A proline sits in a loop of this target, a DUF1871 family protein from Clostridium, with a histidine just before it and a run of acidic residues just after. The binder is an antibody Fv built against this loop and the neighbouring helices. All structures and binding effects here are model predictions, so experiments could tell a different story.

Target: MEDRNGRINLIKVQKIINDWDPIGLMKHAPDDEYESEIIQIIHKLLDTDTVEELAKIIRDIFVQAFGEDMFCKTIEECMVVARNIMK

Starting design: VH: DVQLVESGGGLVQPGGSRKLSCAASGFTFSSHAMHWVRQAPEMGLEWVAYISPVLGYQYYGDTVKGRFTISRDNPKNTLFLQMTSLRSEDTAMYYCAREAKRLNRVARVFEYWGQGTSVTVSS VL: NIMLTQSPSSLAVSAGERVTMSCKSTQSLQFNDKPINLLAWYQQKPGQSPKLLIYWASKRASGVPDRFTGSGSGTDFTLTINSVQPEDLAVYYCHQDYEWFTFGGGTKLEIK

The two are predicted to dock like this:
């Protein structure tokens, strides 16, 4: 069960992903570079029960968007991000 | 086929206001960041404004910041540029431009452009 | 702001000749530690809107003929047209998306 009564907070996810900046986009162009990924994470979160599931979803979204040569974060790093989103 | 059609240009007095529209078709409008880019007769191309696909985050070139507002109506597939406090330096052809598909996610390039609508600021 | 300086401002060549034009940036356009440079080239034929030719300094956009080649890295970039055709009459603009968006001043290509 989700810690926040099953609620999903766009502002929270946006802050967590933007602060993480896993591709290094924030120094180059407008600060909303991860809008598509954030929306996909929120959409998938609706049916996600565990931190482990969300971590894999986050990794898959970023690999699909940027490729493995650009997205180099480990599953362990994704677990930290997922834990923060679900807390 | 992707199509972008600008309208709303014309002659306006200095200090005046004008709202441009860009009608989009042939693609999922809400999947793409959109831009306005202008071209003055003697100054080449200048990026004017950006709006994110869904959340509507807006960014502006330094020369128009505070005077121009970009917006979008995703259900109607329409992009807008509200211009106020117009100056002679704003005289240009204004293009609506679609940012490229995210296949190469670190390139923010203008894949499709409209035909443009002309704005002339003259007394 | 990152400034892009294009040279020459104009040139005229005969059809079939090889053309090279330059774009220089005030800062490196290399994306992080990757072999990717955030530099694009646009073609604008008379009376038309700009058309994307090259992105990432060297990748041809869809439908762009093989005679168009982009090269360079860091601060120095080149667009080459291997065998110029009459329809290549245009102004060519470089563009960076490394930090905000700026265009170079353009190189006008005329066909004798």
């Amino acid at each position: 069960m989700e810690d926040r009564n099953g609620r999903i907070n766009l502002i929270k996810v946006q802050k967590i992903i933007n602060d993480w900046d896993p591709i290094g986009l924030m120094k180059h162009a407008p600060d909303d570079e991860y809008e598509s990924e954030i929306i996909q994470i929120i959409h998938k979160l609706l049916d996600t029960d565990t931190v482990e599931e969300l971590a894999k979803i986050i990794r898959d979204i970023f690999v699909q968007a940027f490729g493995e040569d650009m997205f180099c974060k480990t599953i362990e790093e994704c677990m930290v991000v997922a834990r923060n989103i679900m807390k | 086929d992707v199509q972008l059609v600008e309208s709303g240009g014309g002659l306006v007095q200095p200090g005046g206001s004008r709202k441009l529209s860009c009608a989009a078709s042939g693609f999922t409008f809400s999947s793409h960041a959109m831009h306005w880019v202008r071209q003055a007769p003697e100054m080449g191309l200048e990026w004017v404004a950006y709006i994110s696909p869904v959340l509507g985050y807006q960014y502006y070139g330094d020369t128009v910041k505070g005077r121009f507002t970009i917006s979008r109506d995703n259900p109607k597939n329409t992009l807008f540029l509200q211009m106020t406090s117009l100056r002679s330096e704003d005289t240009a052809m204004y293009y609506c431009a679609r940012e490229a598909k995210r296949l190469n996610r670190v390139a923010r390039v203008f894949e499709y452009w409209g035909q443009g609508t002309s704005v002339t600021v003259s007394s | 702001n990152i400034m892009l300086t294009q040279s020459p401002s104009s040139l005229a060549v005969s059809a079939g000749e090889r053309v090279t034009m330059s774009c220089k940036s005030t800062q490196s356009l290399q994306f992080n530690d990757k072999p990717i440079n955030l530099l694009a080239w646009y073609q604008q034929k008379p009376g038309q809107s700009p058309k994307l030719l090259i992105y990432w300094a060297s990748k041809r956009a869809s439908g762009v003929p093989d005679r168009f080649t982009g090269s360079g890295s860091g601060t120095d970039f080149t667009l080459t047209i291997n065998s110029v055709q009459p329809e290549d009459l245009a102004v060519y603009y470089c563009h960076q998306d490394y930090e905000w968006f700026t265009f170079g001043g353009g190189t006008k290509l005329e066909i004798k």

Numbering runs sequentially along each chain. Binder residues are marked VH or VL, and unmarked residues belong to the target.

## Variant 1: VH Ser52→Phe + VL Phe31→Leu

In the starting design, VH Ser52 in CDR-H2 hydrogen-bonds to Glu35, and VL Phe31 in CDR-L1 rests against Leu25, His28 and Met70. The double substitution sharply reduces predicted affinity, and no reliable pose emerges. Losing a small polar partner for Glu35 or an aromatic ring could each be responsible. The starting design stays.

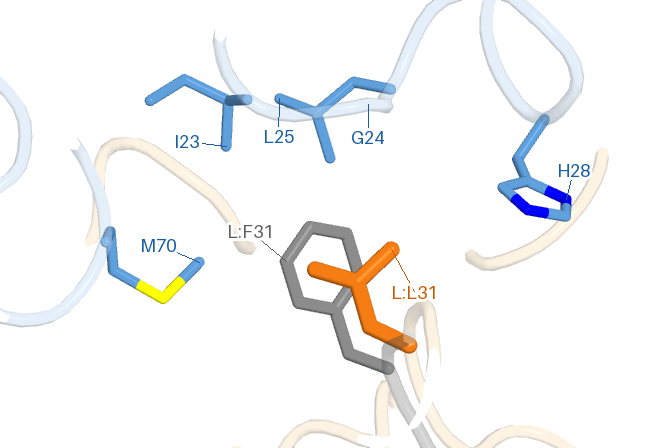
VL Phe31→Leu near Leu25, His28 and Met70, with the old side chain gray, the new one orange and target residues blue. Each close-up shows one of several predicted models, with close polar atoms joined by dashes; the discussion ignores those that don't recur across predictions.

## Variant 2: VH Val54→Phe

VH Val54, in CDR-H2, touches helical Ile39 and makes a backbone hydrogen bond to Glu35. With phenylalanine here, the computed verdict is improvement. The ring keeps those contacts and also lies against Glu35 and Ser36, probably covering helix surface that valine cannot reach. This becomes the best design so far.

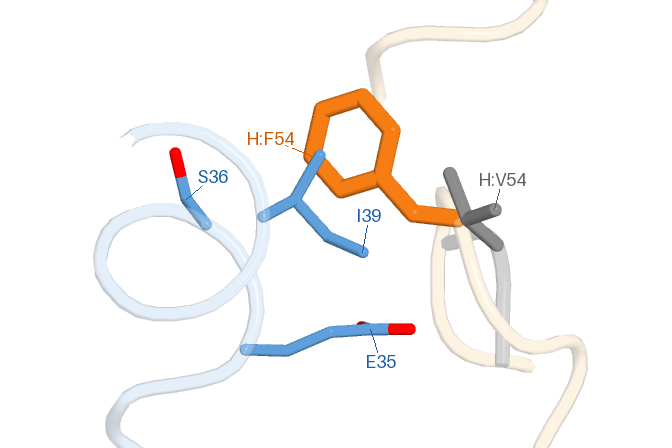
VH Val54→Phe beside Glu35, Ser36 and Ile39.

## Variant 3: VH Phe54→Val + VH Tyr59→Leu

This variant removes the new ring and replaces VH Tyr59, which contacts Pro30 and Asp32 and hydrogen-bonds to Asp31. Calculations indicate that the pair disfavors complex formation, so it is dropped. Valine gives up the extra helix coverage, while leucine retains only Pro30. Both losses may contribute.

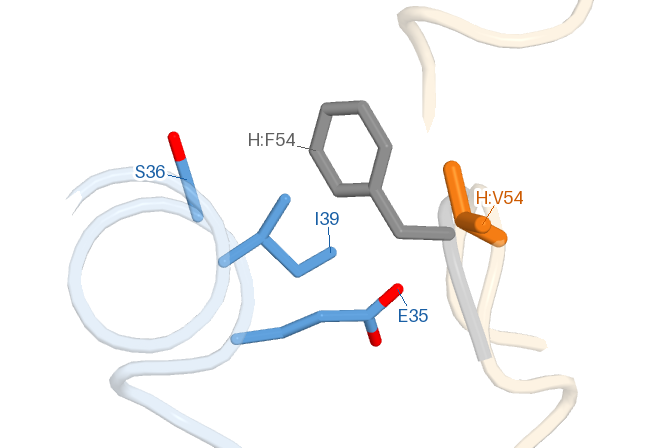
VH Phe54→Val beside Glu35, Ser36 and Ile39.

## Variant 4: VH Tyr57→Lys

VH Tyr57, also in CDR-H2, hydrogen-bonds to Gln14 on a helix. Predicted binding remains comparable after the mutation. Lysine forms a salt bridge with Asp31 instead, apparently trading one polar contact for another of similar worth. Tyrosine stays.

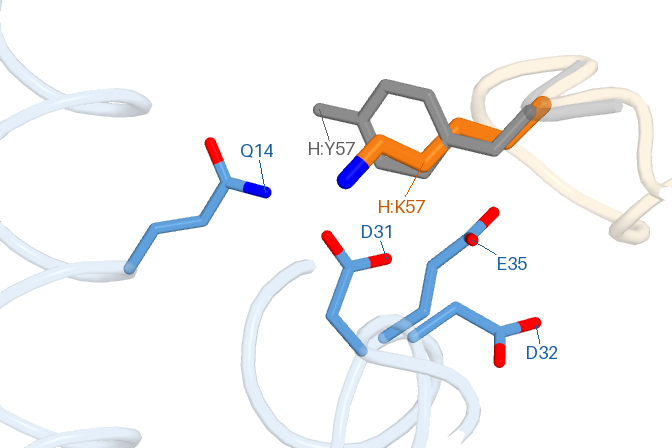
VH Tyr57→Lys with Gln14, Asp31, Asp32 and Glu35.

## Variant 5: VH Arg108→Tyr + VL Phe31→Asn

VH Arg108, in CDR-H3, leans on Pro30 and forms salt bridges with Asp32 and Glu33. VL Phe31 touches Ile23, Leu25, His28 and Met70. These substitutions greatly reduce modelled affinity and are discarded. With no trustworthy pose, the cause is uncertain, but they remove both a positive charge facing acidic residues and a ring facing a largely hydrophobic patch.

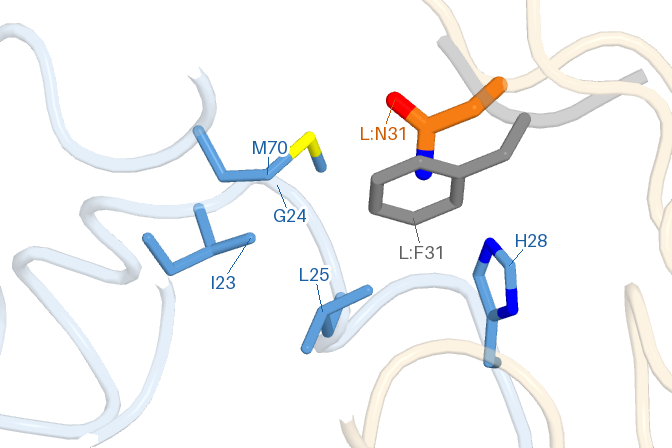
VL Phe31→Asn near Ile23, Leu25, His28 and Met70.

## Variant 6: VH Pro53→Lys + VH Phe54→Val

VH Pro53 only grazes Glu35, while VH Phe54 spans Glu35, Ser36 and Ile39. If both mutations go in, the predicted result is impairment. Lysine adds a backbone hydrogen bond to Glu35 and a hydrogen bond to Ser36, but these seem not to make up for the missing ring. Neither mutation is kept.

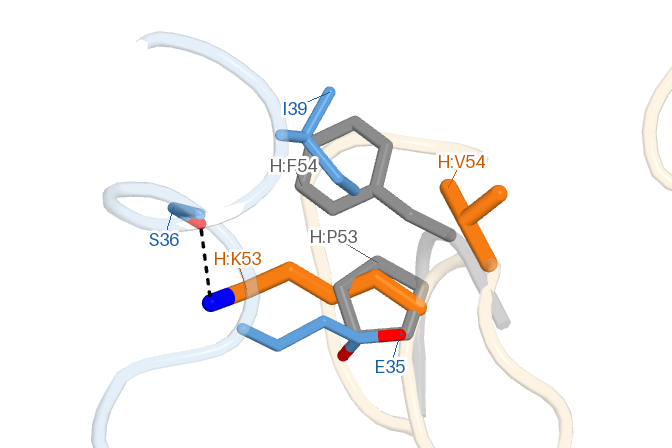
VH Pro53→Lys + VH Phe54→Val beside Glu35, Ser36 and Ile39.

## Variant 7: VL Leu38→Phe + VL Tyr98→Ser

VL Leu38, in CDR-L1, has no consistent target contact. VL Tyr98, in CDR-L3, lies against His28 and makes a backbone hydrogen bond to it. The calculations say this pair favors complex formation.

VL Phe38 now supplies the ring against His28, and VL Ser98 adds a hydrogen bond to it while keeping the backbone one. Histidine welcomes both aromatic and polar partners, which may outweigh VL Asn32 losing its bonds to the Ile23 and Gly24 backbone. Both mutations carry forward, with the credit undivided.

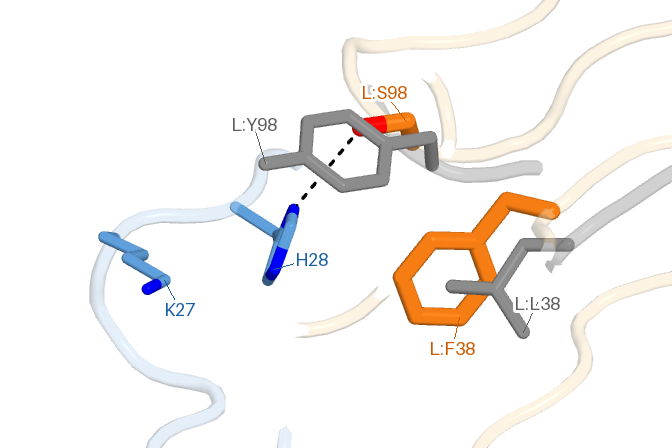
VL Leu38→Phe + VL Tyr98→Ser near Lys27 and His28.

## Variant 8: VH Tyr57→Lys

The lysine returns on the updated design, where VH Tyr57 still bonds to Gln14. Expected binding is about the same. The Asp31 salt bridge again replaces the Gln14 bond, suggesting that either partner will do. Tyrosine is retained.

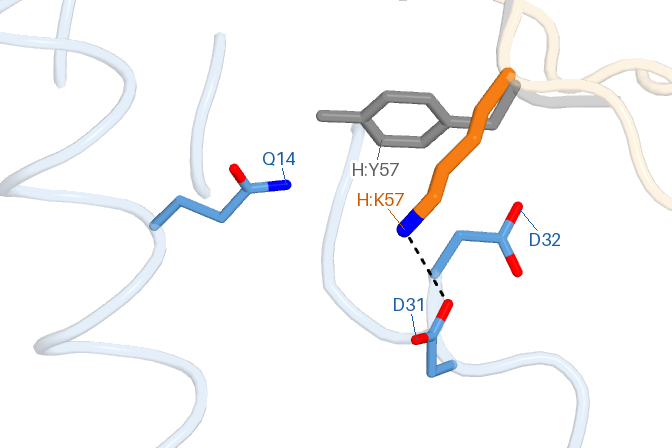
VH Tyr57→Lys with Gln14, Asp31 and Asp32.

## Variant 9: VH Asn104→Val + VH Ala107→Gly

Neither of these CDR-H3 residues is in regular contact with the target. The substitutions enhance predicted affinity, and both join the best design so far.

The new residues make no lasting contact either. However, VH Arg105 gains a hydrogen bond to the Phe66 backbone, a salt bridge with Asp69 and contact with Met70, which VL Ile36 releases. The effect is presumably indirect, perhaps because glycine's flexibility or valine's branching reshapes the CDR.

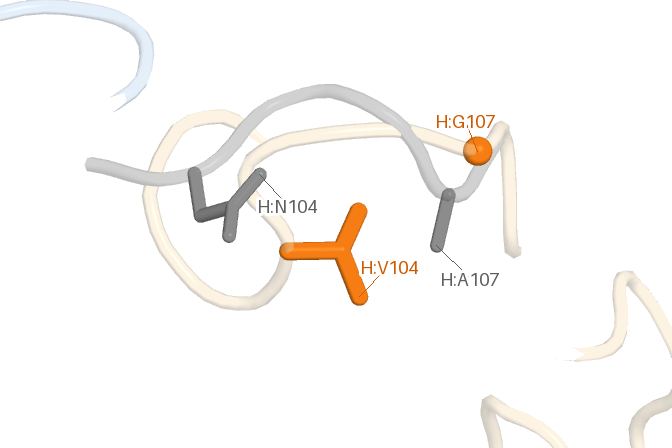
VH Asn104→Val + VH Ala107→Gly, with the old binder laid onto the new pose and no target residue close enough to draw.

## Variant 10: VH Arg105→Pro + VH Arg108→Lys

VH Arg105 engages Phe66, Asp69 and Met70. VH Arg108 pairs with Asp32 and Glu33, rests on Pro30 and bonds to its backbone. With both replaced, the model's verdict is weaker binding, and the arginines stay.

Proline touches only Phe66. Lysine keeps the Pro30 packing and Asp32 salt bridge but loses Glu33 and the backbone bond. Arginine's broad guanidinium group is probably better at holding several partners at once.

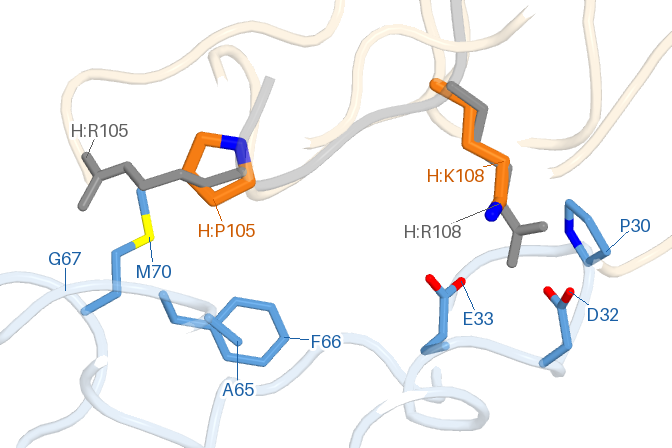
VH Arg105→Pro + VH Arg108→Lys with Pro30, Asp32, Glu33, Phe66 and Met70.

## Variant 11: VH Tyr59→Val

VH Tyr59 reaches across Pro30, Asp31 and Asp32. Calculations indicate that valine strongly disfavors the complex, so it is set aside. Like leucine earlier, it contacts only Pro30, and VH Tyr50 and VH Arg108 also lose interactions with that proline. Tyrosine's long ring and hydroxyl appear to suit this acidic stretch better than a purely aliphatic side chain.

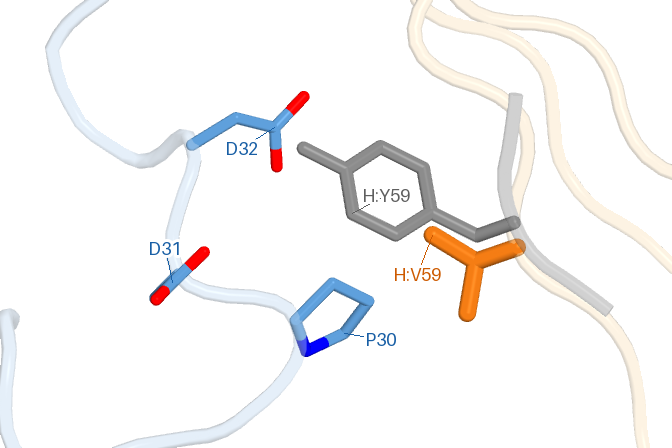
VH Tyr59→Val beside Pro30, Asp31 and Asp32.

## Variant 12: VH Phe54→Ser + VH Arg108→Gly

VH Phe54 covers the helix from Glu35 to Ile39, and VH Arg108 holds Pro30, Asp32 and Glu33. Predicted binding deteriorates severely, and the model finds no convincing pose. Stripping large side chains from both places likely leaves too little to hold the target, though their shares cannot be separated. Both mutations are dropped.

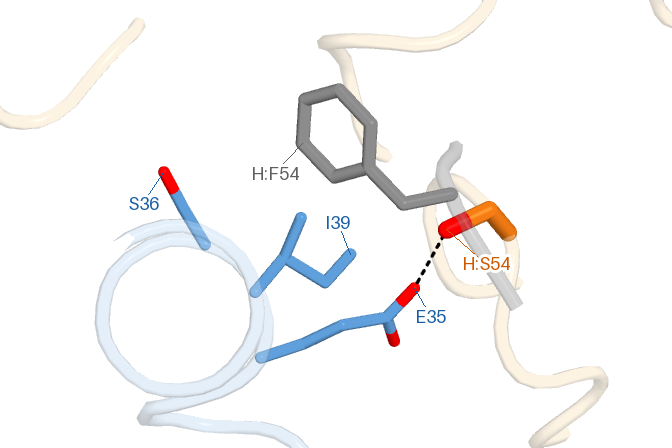
VH Phe54→Ser near Glu35, Ser36 and Ile39.

## Variant 13: VL Trp100→Gly

VL Trp100, in CDR-L3, lies against Ala29 and Pro30, and its backbone bonds to that of Ala29. The substitution drastically reduces computed affinity. Glycine keeps no stable contact, even through its backbone, and VH Arg108 loses Pro30 too. Proline packs well against aromatic faces, so the indole probably helps seat the whole loop. Tryptophan stays.

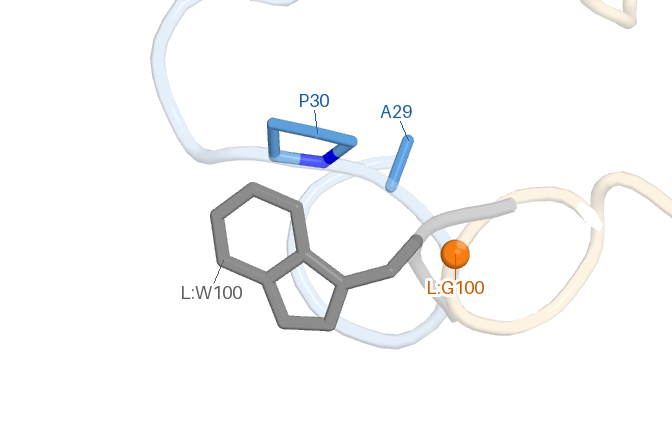
VL Trp100→Gly beside Ala29 and Pro30.

## Variant 14: VL Ser98→Thr + VL Glu99→Val

VL Ser98 hydrogen-bonds to His28, while VL Glu99 just brushes Lys27, His28 and Ala29. If these mutations are introduced, the prediction is a large impairment, and they go no further.

Threonine scarcely reaches His28, although valine picks up packing and a backbone bond there. Farther away, VH Arg102 gains Glu33 while VH Arg105 loses Phe66 and Asp69. Adjacent β-branched residues may shift how the target sits.

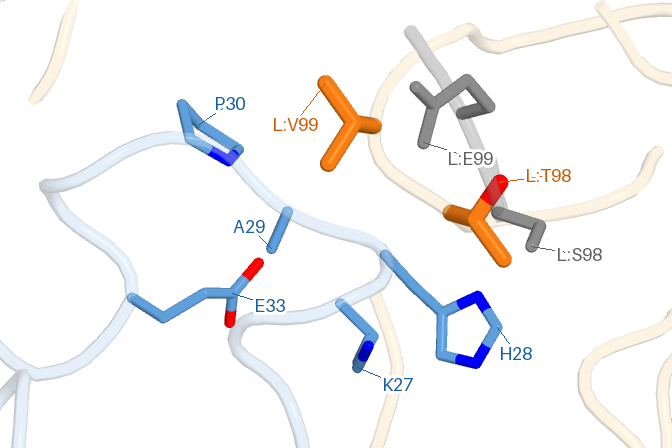
VL Ser98→Thr + VL Glu99→Val near Lys27, His28, Ala29, Pro30 and Glu33.

## Variant 15: VH Pro53→Lys + VL Glu99→Thr

VH Pro53 now rests against Glu35, and VL Glu99 remains at the fringe of Lys27, His28 and Ala29. The calculations find this pair roughly neutral, so it is not adopted. Lysine again bonds to Glu35 and Ser36, and threonine stays peripheral. This hints that the setback in variant 6 came from losing VH Phe54.

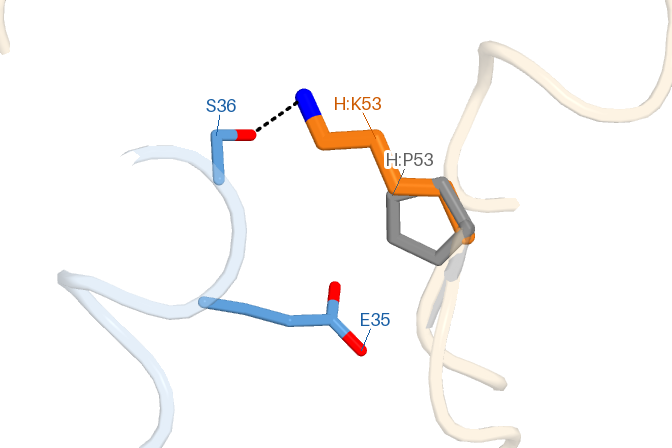
VH Pro53→Lys beside Glu35 and Ser36.

## Variant 16: VH Arg108→Ile

Here VH Arg108, the partner of Pro30, Asp32 and Glu33, changes alone. Modelled binding deteriorates sharply, and arginine stays. Isoleucine makes no persistent contact, and VH Arg105 loses Phe66 as well. As the earlier replacements suggested, this position seems to need both reach and positive charge.

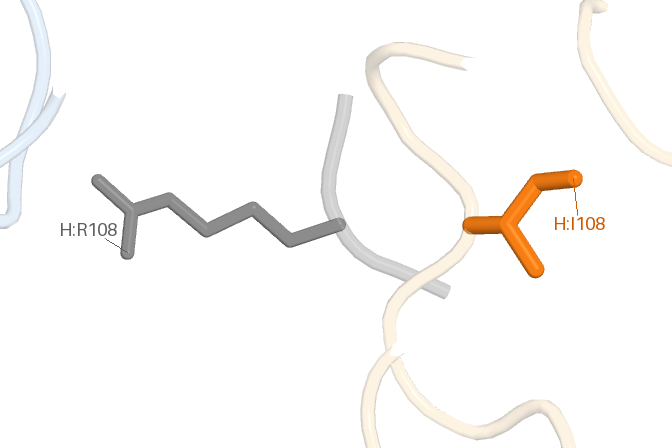
VH Arg108→Ile, with the old binder laid onto the new pose and no target residue close enough to draw.

## What the target wants

The best design overall is variant 9, which carries VH Val54→Phe + VH Asn104→Val + VH Ala107→Gly + VL Leu38→Phe + VL Tyr98→Ser. It is predicted to bind far better than the start, with a confidently modelled interface.

Final design: VH: DVQLVESGGGLVQPGGSRKLSCAASGFTFSSHAMHWVRQAPEMGLEWVAYISPFLGYQYYGDTVKGRFTISRDNPKNTLFLQMTSLRSEDTAMYYCAREAKRLVRVGRVFEYWGQGTSVTVSS VL: NIMLTQSPSSLAVSAGERVTMSCKSTQSLQFNDKPINFLAWYQQKPGQSPKLLIYWASKRASGVPDRFTGSGSGTDFTLTINSVQPEDLAVYYCHQDSEWFTFGGGTKLEIK

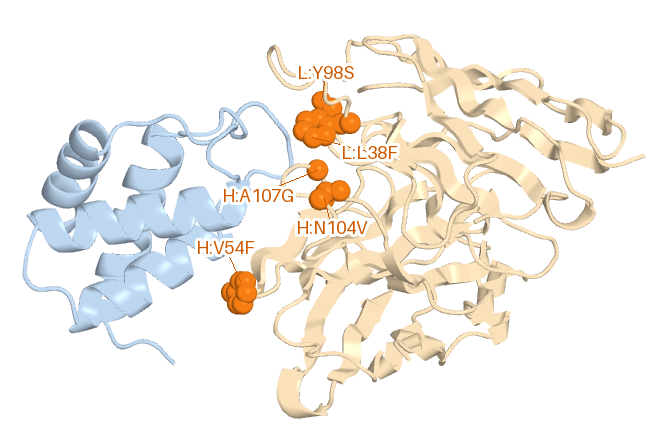
The whole final complex, with the target pale blue, the binder pale orange and side chains that differ from the start as orange spheres.

The predictions favor a binder that encloses Pro30 with aromatics and answers the acidic residues after it. The clearest evidence is for tryptophan at VL 100, tyrosine at VH 59 and arginine at VH 108, with VH Tyr50 and VL Phe101 completing the enclosure. On the helix, they prefer phenylalanine to valine at VH 54.

With less certainty, since these mutations came in pairs, they favor VL Phe38 with VL Ser98 around His28, and VH Val104 with VH Gly107 flanking an arginine at VH 105 that reaches Phe66 and Asp69. They also suggest keeping VH Ser52 small and polar and VL Phe31 aromatic. VH 57 tolerates lysine, and VH 53 appears to as well, but the new polar contacts bring no predicted gain.

Above all, the predictions argue against shrinking the aromatics at VH 59 and VL 100 or removing the positive charge that faces Asp32 and Glu33.